Shaping a nanobody against Cmr5

The starting design is a 119-residue nanobody that lies across a mostly helical surface of Cmr5, a CRISPR type III-B/RAMP module-associated protein from Cyanophyceae. All structures here are computed, and every effect on binding is a prediction drawn from them, not a measurement.

Target sequence, possibly one domain of the protein: MTFDPRTIATPVYEALSGLRTQYNNQDARLKEQKSQAVELYTYLSTWGIMRLKAEETALSQDGKKDVVKKYFACLEQLSEIKNLANSDGLKTLKTLGTDEYLGLTGLGLTVAQEFSFWANAIYHDIKGE

Starting nanobody: ELQLVESGGGLVQAGGSLTVSCAASGDLSSYFANGWSRQAPGKERELVAEILKAGVIFYADTVKGRFTISRDNAKNTLYLQMNSLKPEDTAMYYCAAFRILRGEPESHWGQGTQVTVSG

The two are predicted to dock like this:
Amino acid sequence: MTFDPRTIATPVYEALSGLRTQYNNQDARLKEQKSQAVELYTYLSTWGIMRLKAEETALSQDGKKDVVKKYFACLEQLSEIKNLANSDGLKTLKTLGTDEYLGLTGLGLTVAQEFSFWANAIYHDIKGE
Amino acid sequence: ELQLVESGGGLVQAGGSLTVSCAASGDLSSYFANGWSRQAPGKERELVAEILKAGVIFYADTVKGRFTISRDNAKNTLYLQMNSLKPEDTAMYYCAAFRILRGEPESHWGQGTQVTVSG
């Protein structure tokens, strides 16, 4: 088995590029997407992964929801933890063992850093303030 | 070049069901994402449902629990089963496929199929 340092970057780049393409020319939504993506690491570091998962239904801005949904899709793919990205994701997080939850949090911070990095590149022409 | 052709749209009464289909000229499963978007008159296009290459499925909040996306890889066909239809589901429904090719985003869109919900 060969380690490829692009293992985390590739799904993140695909998720954000796809999201931007799907909403092309919808500037308000794209600004919300960029804003959430660049803030993901700080949010996760401050509030934790369970709170971030709850934002899928709690956020009022659809573009921010878009990014949180894609974040958990990437996290499910990379962690191989089933039922994380779907509507059962909070239940899944609650039932993880302590070591699994700790490991997931570490991976989650790394994925969030990739989101922040790729958001700046992919949304370079969008003011996300 | 991947071509996408939607079919199965039509007029349906509120509370009814309808399945729309998207026939692809190539391998949909090789694309990072396949999905359905819709655009009602005077509205911006919105993503309705999406399957990612890894098998993760998304739904818009407005259709969750009512719509089901699926893909038949042998037929290169993407489906959207729509149940409990409401007048606000009236829109042109577009099939799309997305990938990164040589570092560049590439998207393909169908011409759309009209779904009209009366009631």

Numbering is sequential along each chain and follows no antibody scheme. In the binder's CDR1, Phe32 rests on target Glu14 and Ala15. From CDR2, Glu50 forms a salt bridge with target Lys70, while Ala54, Val56 and Phe58 line the target helix spanning Lys69 to Gln77. CDR3 covers target Tyr13, Ser17, Gly18 and Thr21, and the framework reaches target Gln22, Tyr23, Gln26, Lys65 and Lys69. Changes always refer to the binder, and each design is compared with its parent, the best design so far.

Should we worry that F32R might harm binding?

Result: Yes, binding is predicted to worsen. The parent's ring lies against target Glu14 and Ala15. Arginine could in principle pair with that glutamate, but the design finds no reliable placement, suggesting that the ring's packing matters more.

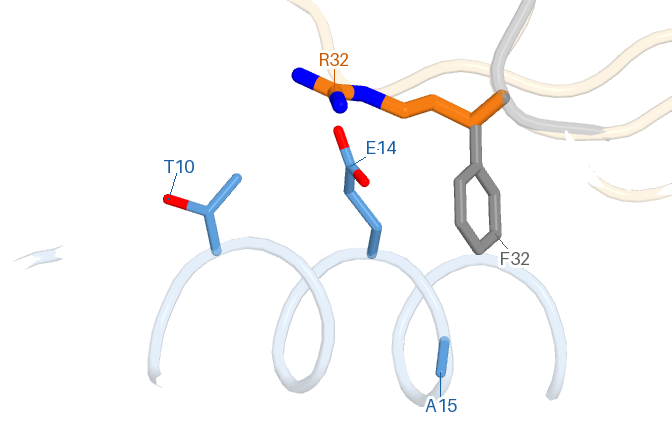
F32R laid onto the parent's pose near target Thr10, Glu14 and Ala15, with the old side chain gray, the new one orange and target residues blue. Only one of the repeated predictions is pictured each time, with dashes for its possible hydrogen bonds; the text goes by what most predictions agree on, which may be fewer bonds.

Does the F98Y design bind more tightly than the parent?

Result: No, predicted binding is weaker. Binder Phe98 in CDR3 covers target Ser17, Gly18 and Thr21. Tyrosine adds only a hydroxyl, yet the pose becomes uncertain. A polar group may be costly to bury against this helix.

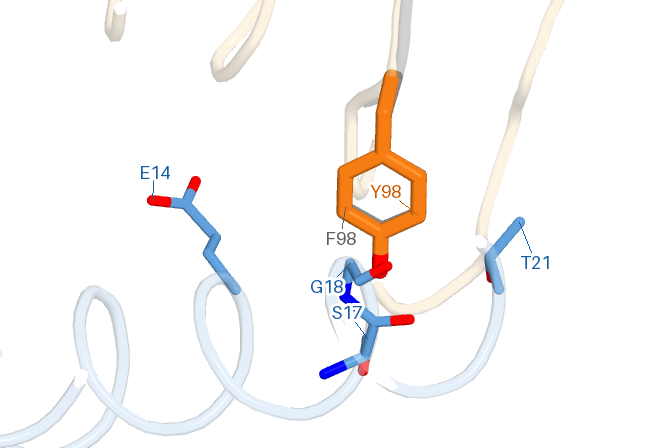
F98Y laid onto the parent's pose beside target Glu14, Ser17, Gly18 and Thr21.

Suppose A54N/F98Y is present. Does the nanobody become a poorer binder?

Result: Yes, it is predicted to be poorer. A larger, polar residue replaces the CDR2 alanine touching target Gln77, and no dependable pose emerges. F98Y is already unfavorable alone, so the part played by A54N is unclear.

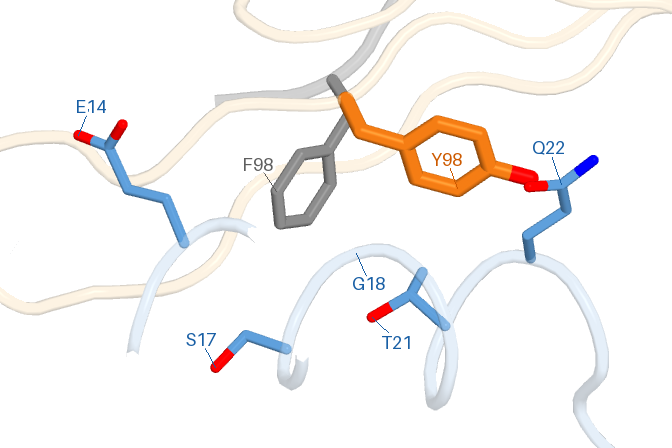
F98Y with target Glu14, Ser17, Gly18, Thr21 and Gln22.

Is there reason to fear that V56I weakens binding?

Result: No, it is predicted to enhance binding greatly. In CDR2, valine touches target Ala73 and Glu76, and isoleucine also reaches Gln77, probably filling spare room with its extra carbon. Elsewhere, binder Lys53 gains a salt bridge to target Glu14 and binder Pro105 meets target Ser17, although binder Leu47 loses its backbone hydrogen bond to target Tyr23. The V56I design becomes the parent.

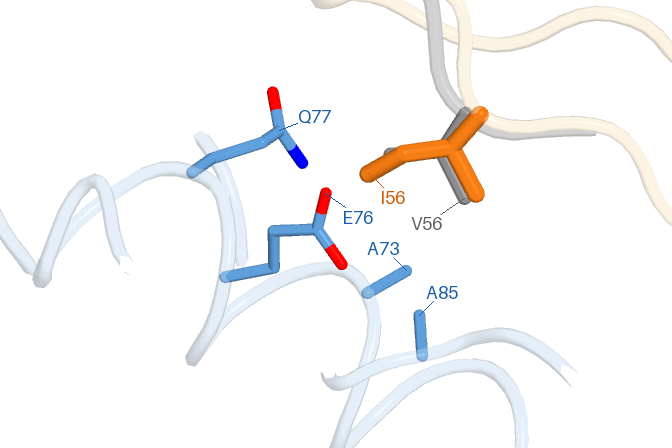
V56I with target Ala73, Glu76, Gln77 and Ala85.

Does adding A54N/E104R give tighter binding than this parent has?

Result: No, modelled binding is far weaker. Binder Ala54 only grazes target Gln77, as Glu104 in CDR3 does target Tyr13. The design cannot be placed with confidence, and such faint contacts do not explain why.

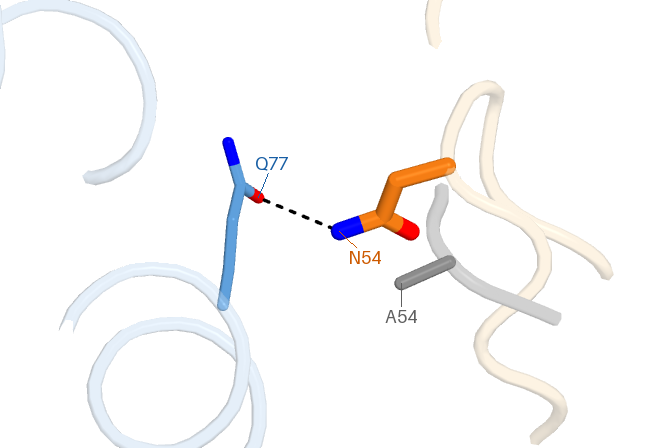
A54N beside target Gln77.

Suppose A54N is made alone. Is the binder poorer for it?

Result: Yes, it is expected to be poorer. Asparagine turns the glancing contact with target Gln77 into a hydrogen bond, but the salt bridge from binder Lys53 to target Glu14 disappears, possibly a bad trade. The drop is smaller than with A54N/E104R, which suggests that E104R adds harm in that pair.

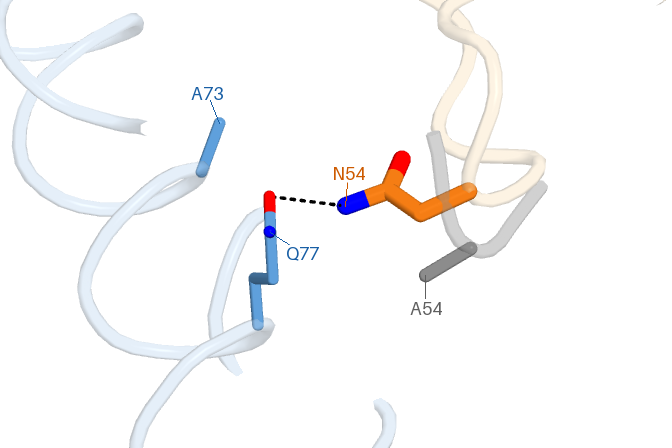
A54N with target Ala73 and Gln77.

Should we be concerned about binding with I56F/P105S?

Result: Yes, it is predicted to worsen sharply. The binder shifts, and its residue 56 leaves target Ala73 and Glu76 for Pro11, Cys74 and Leu78, keeping Gln77. In CDR3, Pro105 touches target Ser17 and Thr21, whereas serine keeps Thr21 and hydrogen bonds to target Arg20 and Asn24. Phenylalanine may be too bulky for the original site, but either change could drive the shift.

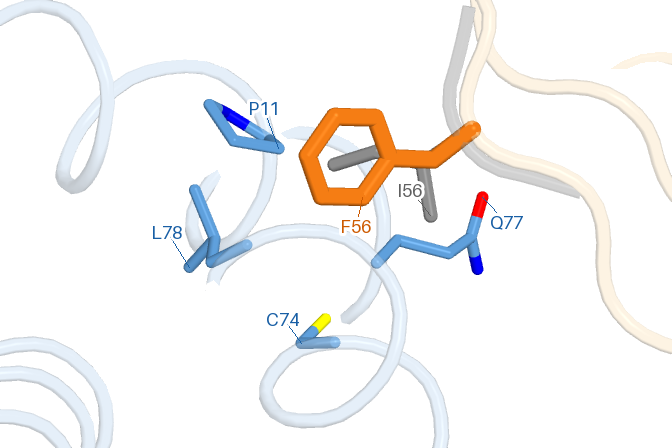
I56F near target Pro11, Cys74, Gln77 and Leu78, with the parent laid onto the new pose.

With isoleucine now at binder position 56, does F98Y tighten binding?

Result: No, computed binding is much weaker. Here phenylalanine contacts target Thr21 and Gln22, while tyrosine lies over Ser17, Gly18 and Thr21 and hydrogen bonds to the Gly18 backbone. That bond apparently fails to repay the rearrangement, in which binder Lys53 loses its salt bridge and binder Pro105 leaves target Ser17.

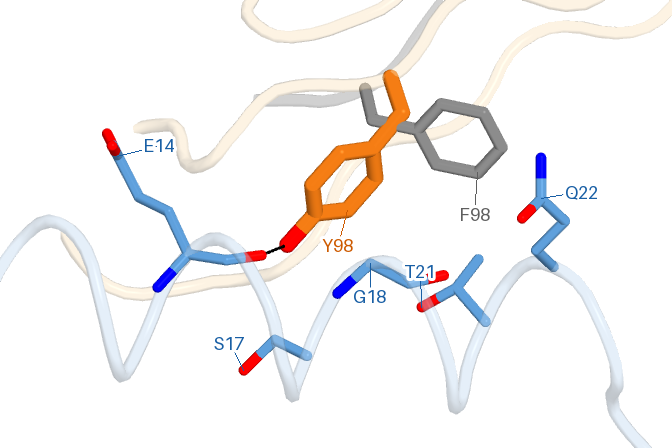
F98Y among target Glu14, Ser17, Gly18, Thr21 and Gln22.

Suppose CDR3 carries G103Y/E104D. Does that make a poorer binder?

Result: Yes, a far poorer one is predicted. The backbone of binder Gly103 hydrogen bonds to target Tyr13, which binder Glu104 merely brushes. The new design has no convincing pose. Glycine may allow a turn that tyrosine resists, though the two changes are not separated.

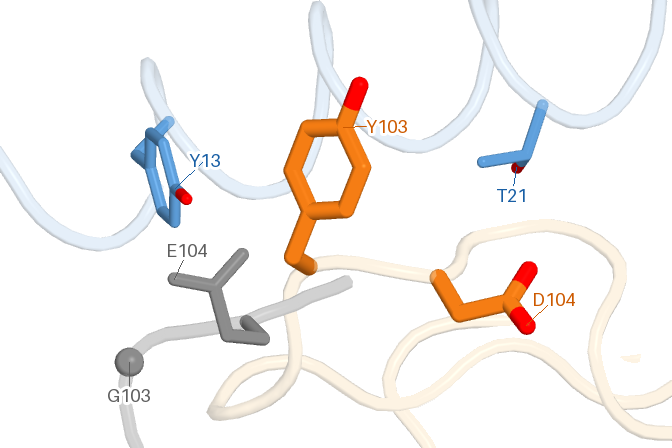
G103Y/E104D laid onto the parent's pose near target Tyr13 and Thr21.

Need we worry about what S107N does to binding?

Result: Yes, binding is predicted to fall steeply. Both serine and asparagine at this CDR3 position only skim target Thr21, so the local contact does not explain it. The effect may be indirect, since binder Phe98 leaves target Thr21 and binder Lys53 loses target Glu14.

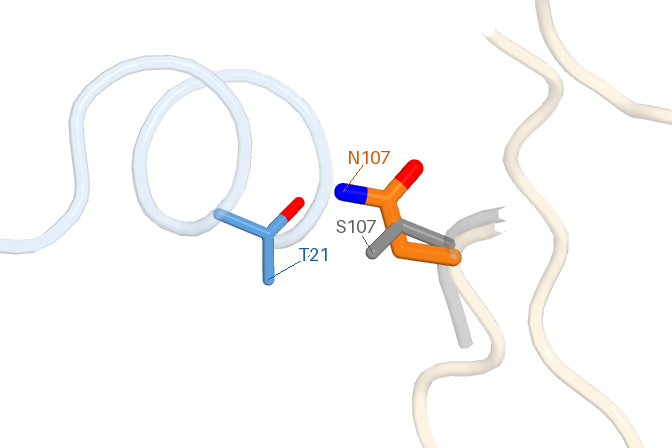
S107N beside target Thr21.

Does A33V/I57T hold the target more tightly than the parent does?

Result: No, predicted binding is far weaker. Neither Ala33 in CDR1 nor Ile57 in CDR2 touches the target consistently, yet the design has no trustworthy placement. Contacts offer no explanation, though either residue might support the shape of its loop.

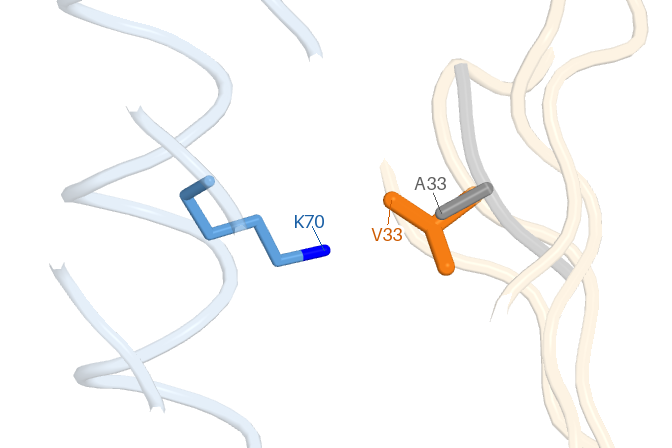
A33V with target Lys70.

Suppose F32Y/F98R is introduced. Is the nanobody a poorer binder?

Result: Yes, it is modelled as much poorer. Binder Phe32 rests on target Glu14 and Gly18, whereas tyrosine meets Tyr13 and Glu14. Arginine at binder position 98 keeps the contacts with target Thr21 and Gln22, but the nanobody moves, and framework Arg45 loses its hydrogen bonds to target Gln22 and Gln26. Both changes add polarity where a nonpolar ring sat, and either could be responsible.

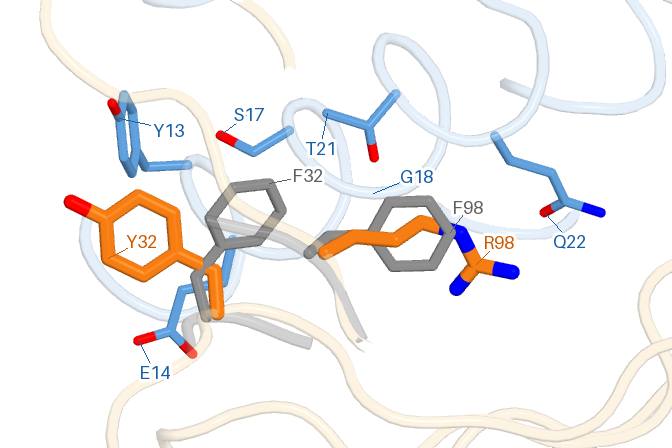
F32Y/F98R near target Tyr13, Glu14, Ser17, Gly18, Thr21 and Gln22, with the parent laid onto the new pose.

Should we fear that I56N spoils binding?

Result: Yes, binding is predicted to be far worse. Isoleucine lies against target Ala73, Glu76 and Gln77, and with asparagine no clear pose is found. The two are roughly similar in size, so the patch probably favors a nonpolar partner for its alanine and the carbon stems of its longer side chains.

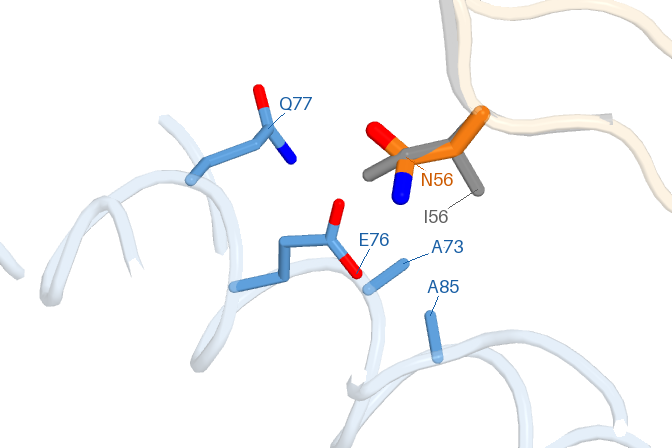
I56N laid onto the parent's pose beside target Ala73, Glu76, Gln77 and Ala85.

Does the F32L/R102G design bind more tightly than the parent?

Result: No, computed binding is much weaker. Leucine keeps the ring's contact with target Glu14 but exchanges Gly18 for Tyr13. The binder settles differently, and framework Glu44 and Arg45 lose their contacts with target Gln26. Position 102 in CDR3 makes no lasting contact as arginine or glycine, but a more flexible loop could matter, so the loss cannot be assigned to leucine alone.

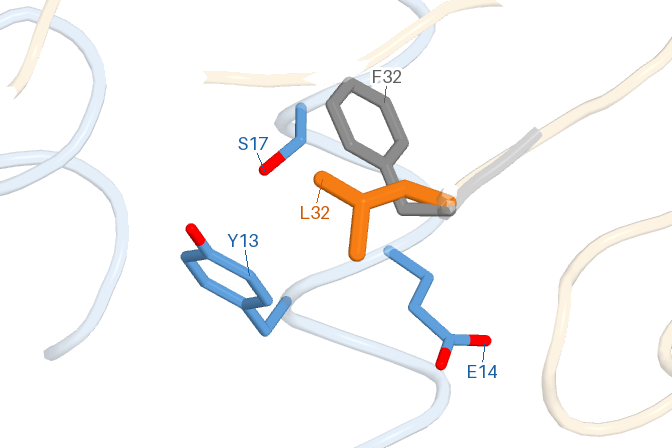
F32L near target Tyr13, Glu14 and Ser17, with the parent laid onto the new pose.

Suppose the only change is F32T. Does a poorer binder follow?

Result: Yes, a poorer one is expected. Threonine still touches target Glu14 but no longer reaches Gly18. The pose again moves, costing framework Arg45 its hydrogen bonds to target Gln22 and Gln26. This suggests that binder Phe32 helps set the position of the whole nanobody.

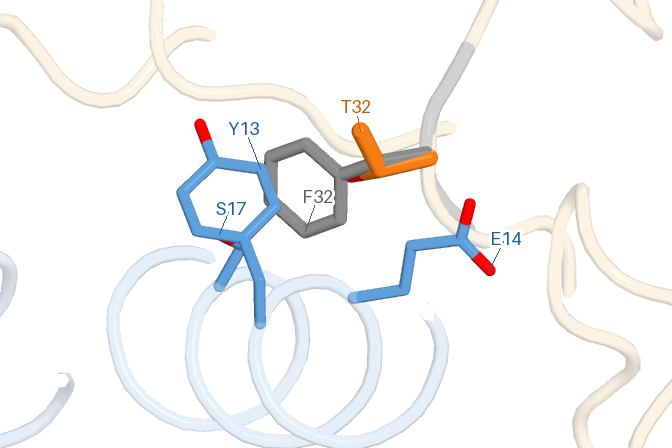
F32T near target Tyr13, Glu14 and Ser17, with the parent laid onto the new pose.

Is there cause to worry about binding with E50Q?

Result: Yes, it is predicted to weaken greatly. Binder Glu50 forms a salt bridge with target Lys70. Glutamine has nearly the same shape but no charge, and the design has no reliable pose, so the charge pairing is probably what counts.

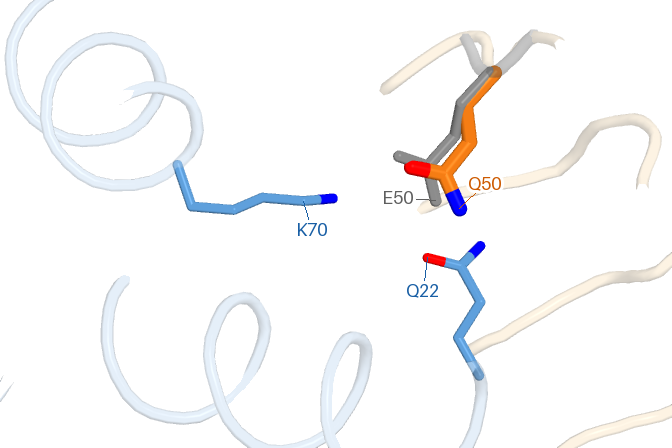
E50Q laid onto the parent's pose near target Gln22 and Lys70.

Does F58L/S107A bind the target more tightly than the parent?

Result: Yes, it is predicted to bind more tightly. Binder Phe58 touches target Lys69, Ala73 and Ala85, while leucine lies against Lys69 and Lys70. Binder Tyr59 gains a backbone hydrogen bond to target Lys69, binder Leu47 regains its bond to target Tyr23, and binder Lys53 reaches target Gln77. The smaller leucine may let CDR2 settle closer. Alanine at binder position 107 only grazes target Thr21, as serine does, but neither change is tested alone, so the credit belongs to the pair. This design, which retains V56I, becomes the parent.

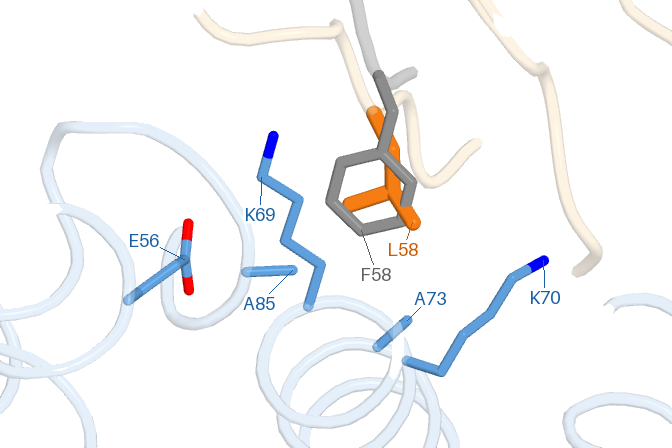
F58L with target Glu56, Lys69, Lys70, Ala73 and Ala85.

Suppose E50Q is made in this new parent. Is it then a poorer binder?

Result: Yes, a far poorer one is predicted. Binder Glu50 still pairs with target Lys70 in the parent, and without its charge the placement again becomes uncertain. The added contacts apparently cannot replace the salt bridge.

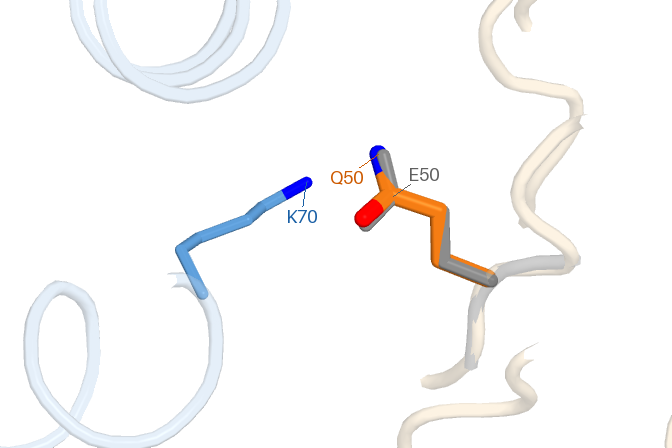
E50Q laid onto the parent's pose beside target Lys70.

The best design overall is V56I/F58L/S107A. It is predicted to bind far better than the starting nanobody, and its interface is modelled with confidence.

Final nanobody: ELQLVESGGGLVQAGGSLTVSCAASGDLSSYFANGWSRQAPGKERELVAEILKAGIILYADTVKGRFTISRDNAKNTLYLQMNSLKPEDTAMYYCAAFRILRGEPEAHWGQGTQVTVSG

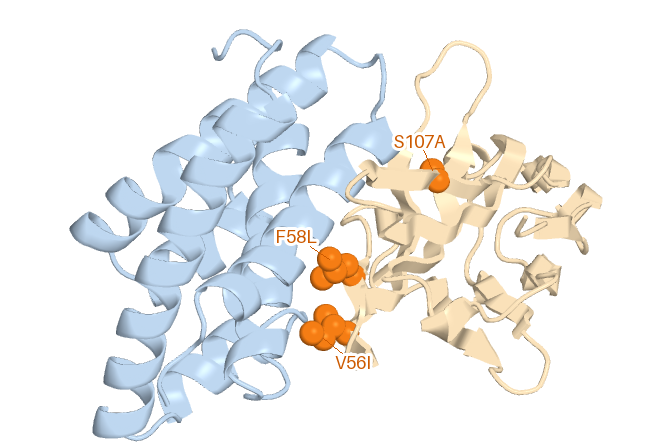
The whole final complex, with the target pale blue, the binder pale orange and the side chains of V56I/F58L/S107A as orange spheres.

Against this target, the predictions favor a binder whose CDR2 fits closely along the target helix from Lys69 to Gln77. That means a negative charge at binder position 50 for target Lys70, a medium-sized nonpolar isoleucine at 56, a small alanine at 54, and leucine at 58 when paired with alanine at 107. Along the target stretch from Tyr13 to Gln22, they favor phenylalanine at binder positions 32 and 98. The best model also keeps binder Gly103 and Pro105, whose roles are not isolated, along with the salt bridge of binder Lys53 and the framework contacts of Arg45, Leu47 and Asp61.

The predictions argue against neutralizing binder Glu50, adding polar groups at 32, 56 or 98, or placing asparagine at 54 or 107, and less certainly against a bulky ring at 56. They favor snug packing and intact salt bridges over a new hydrogen bond that disturbs the rest of the interface.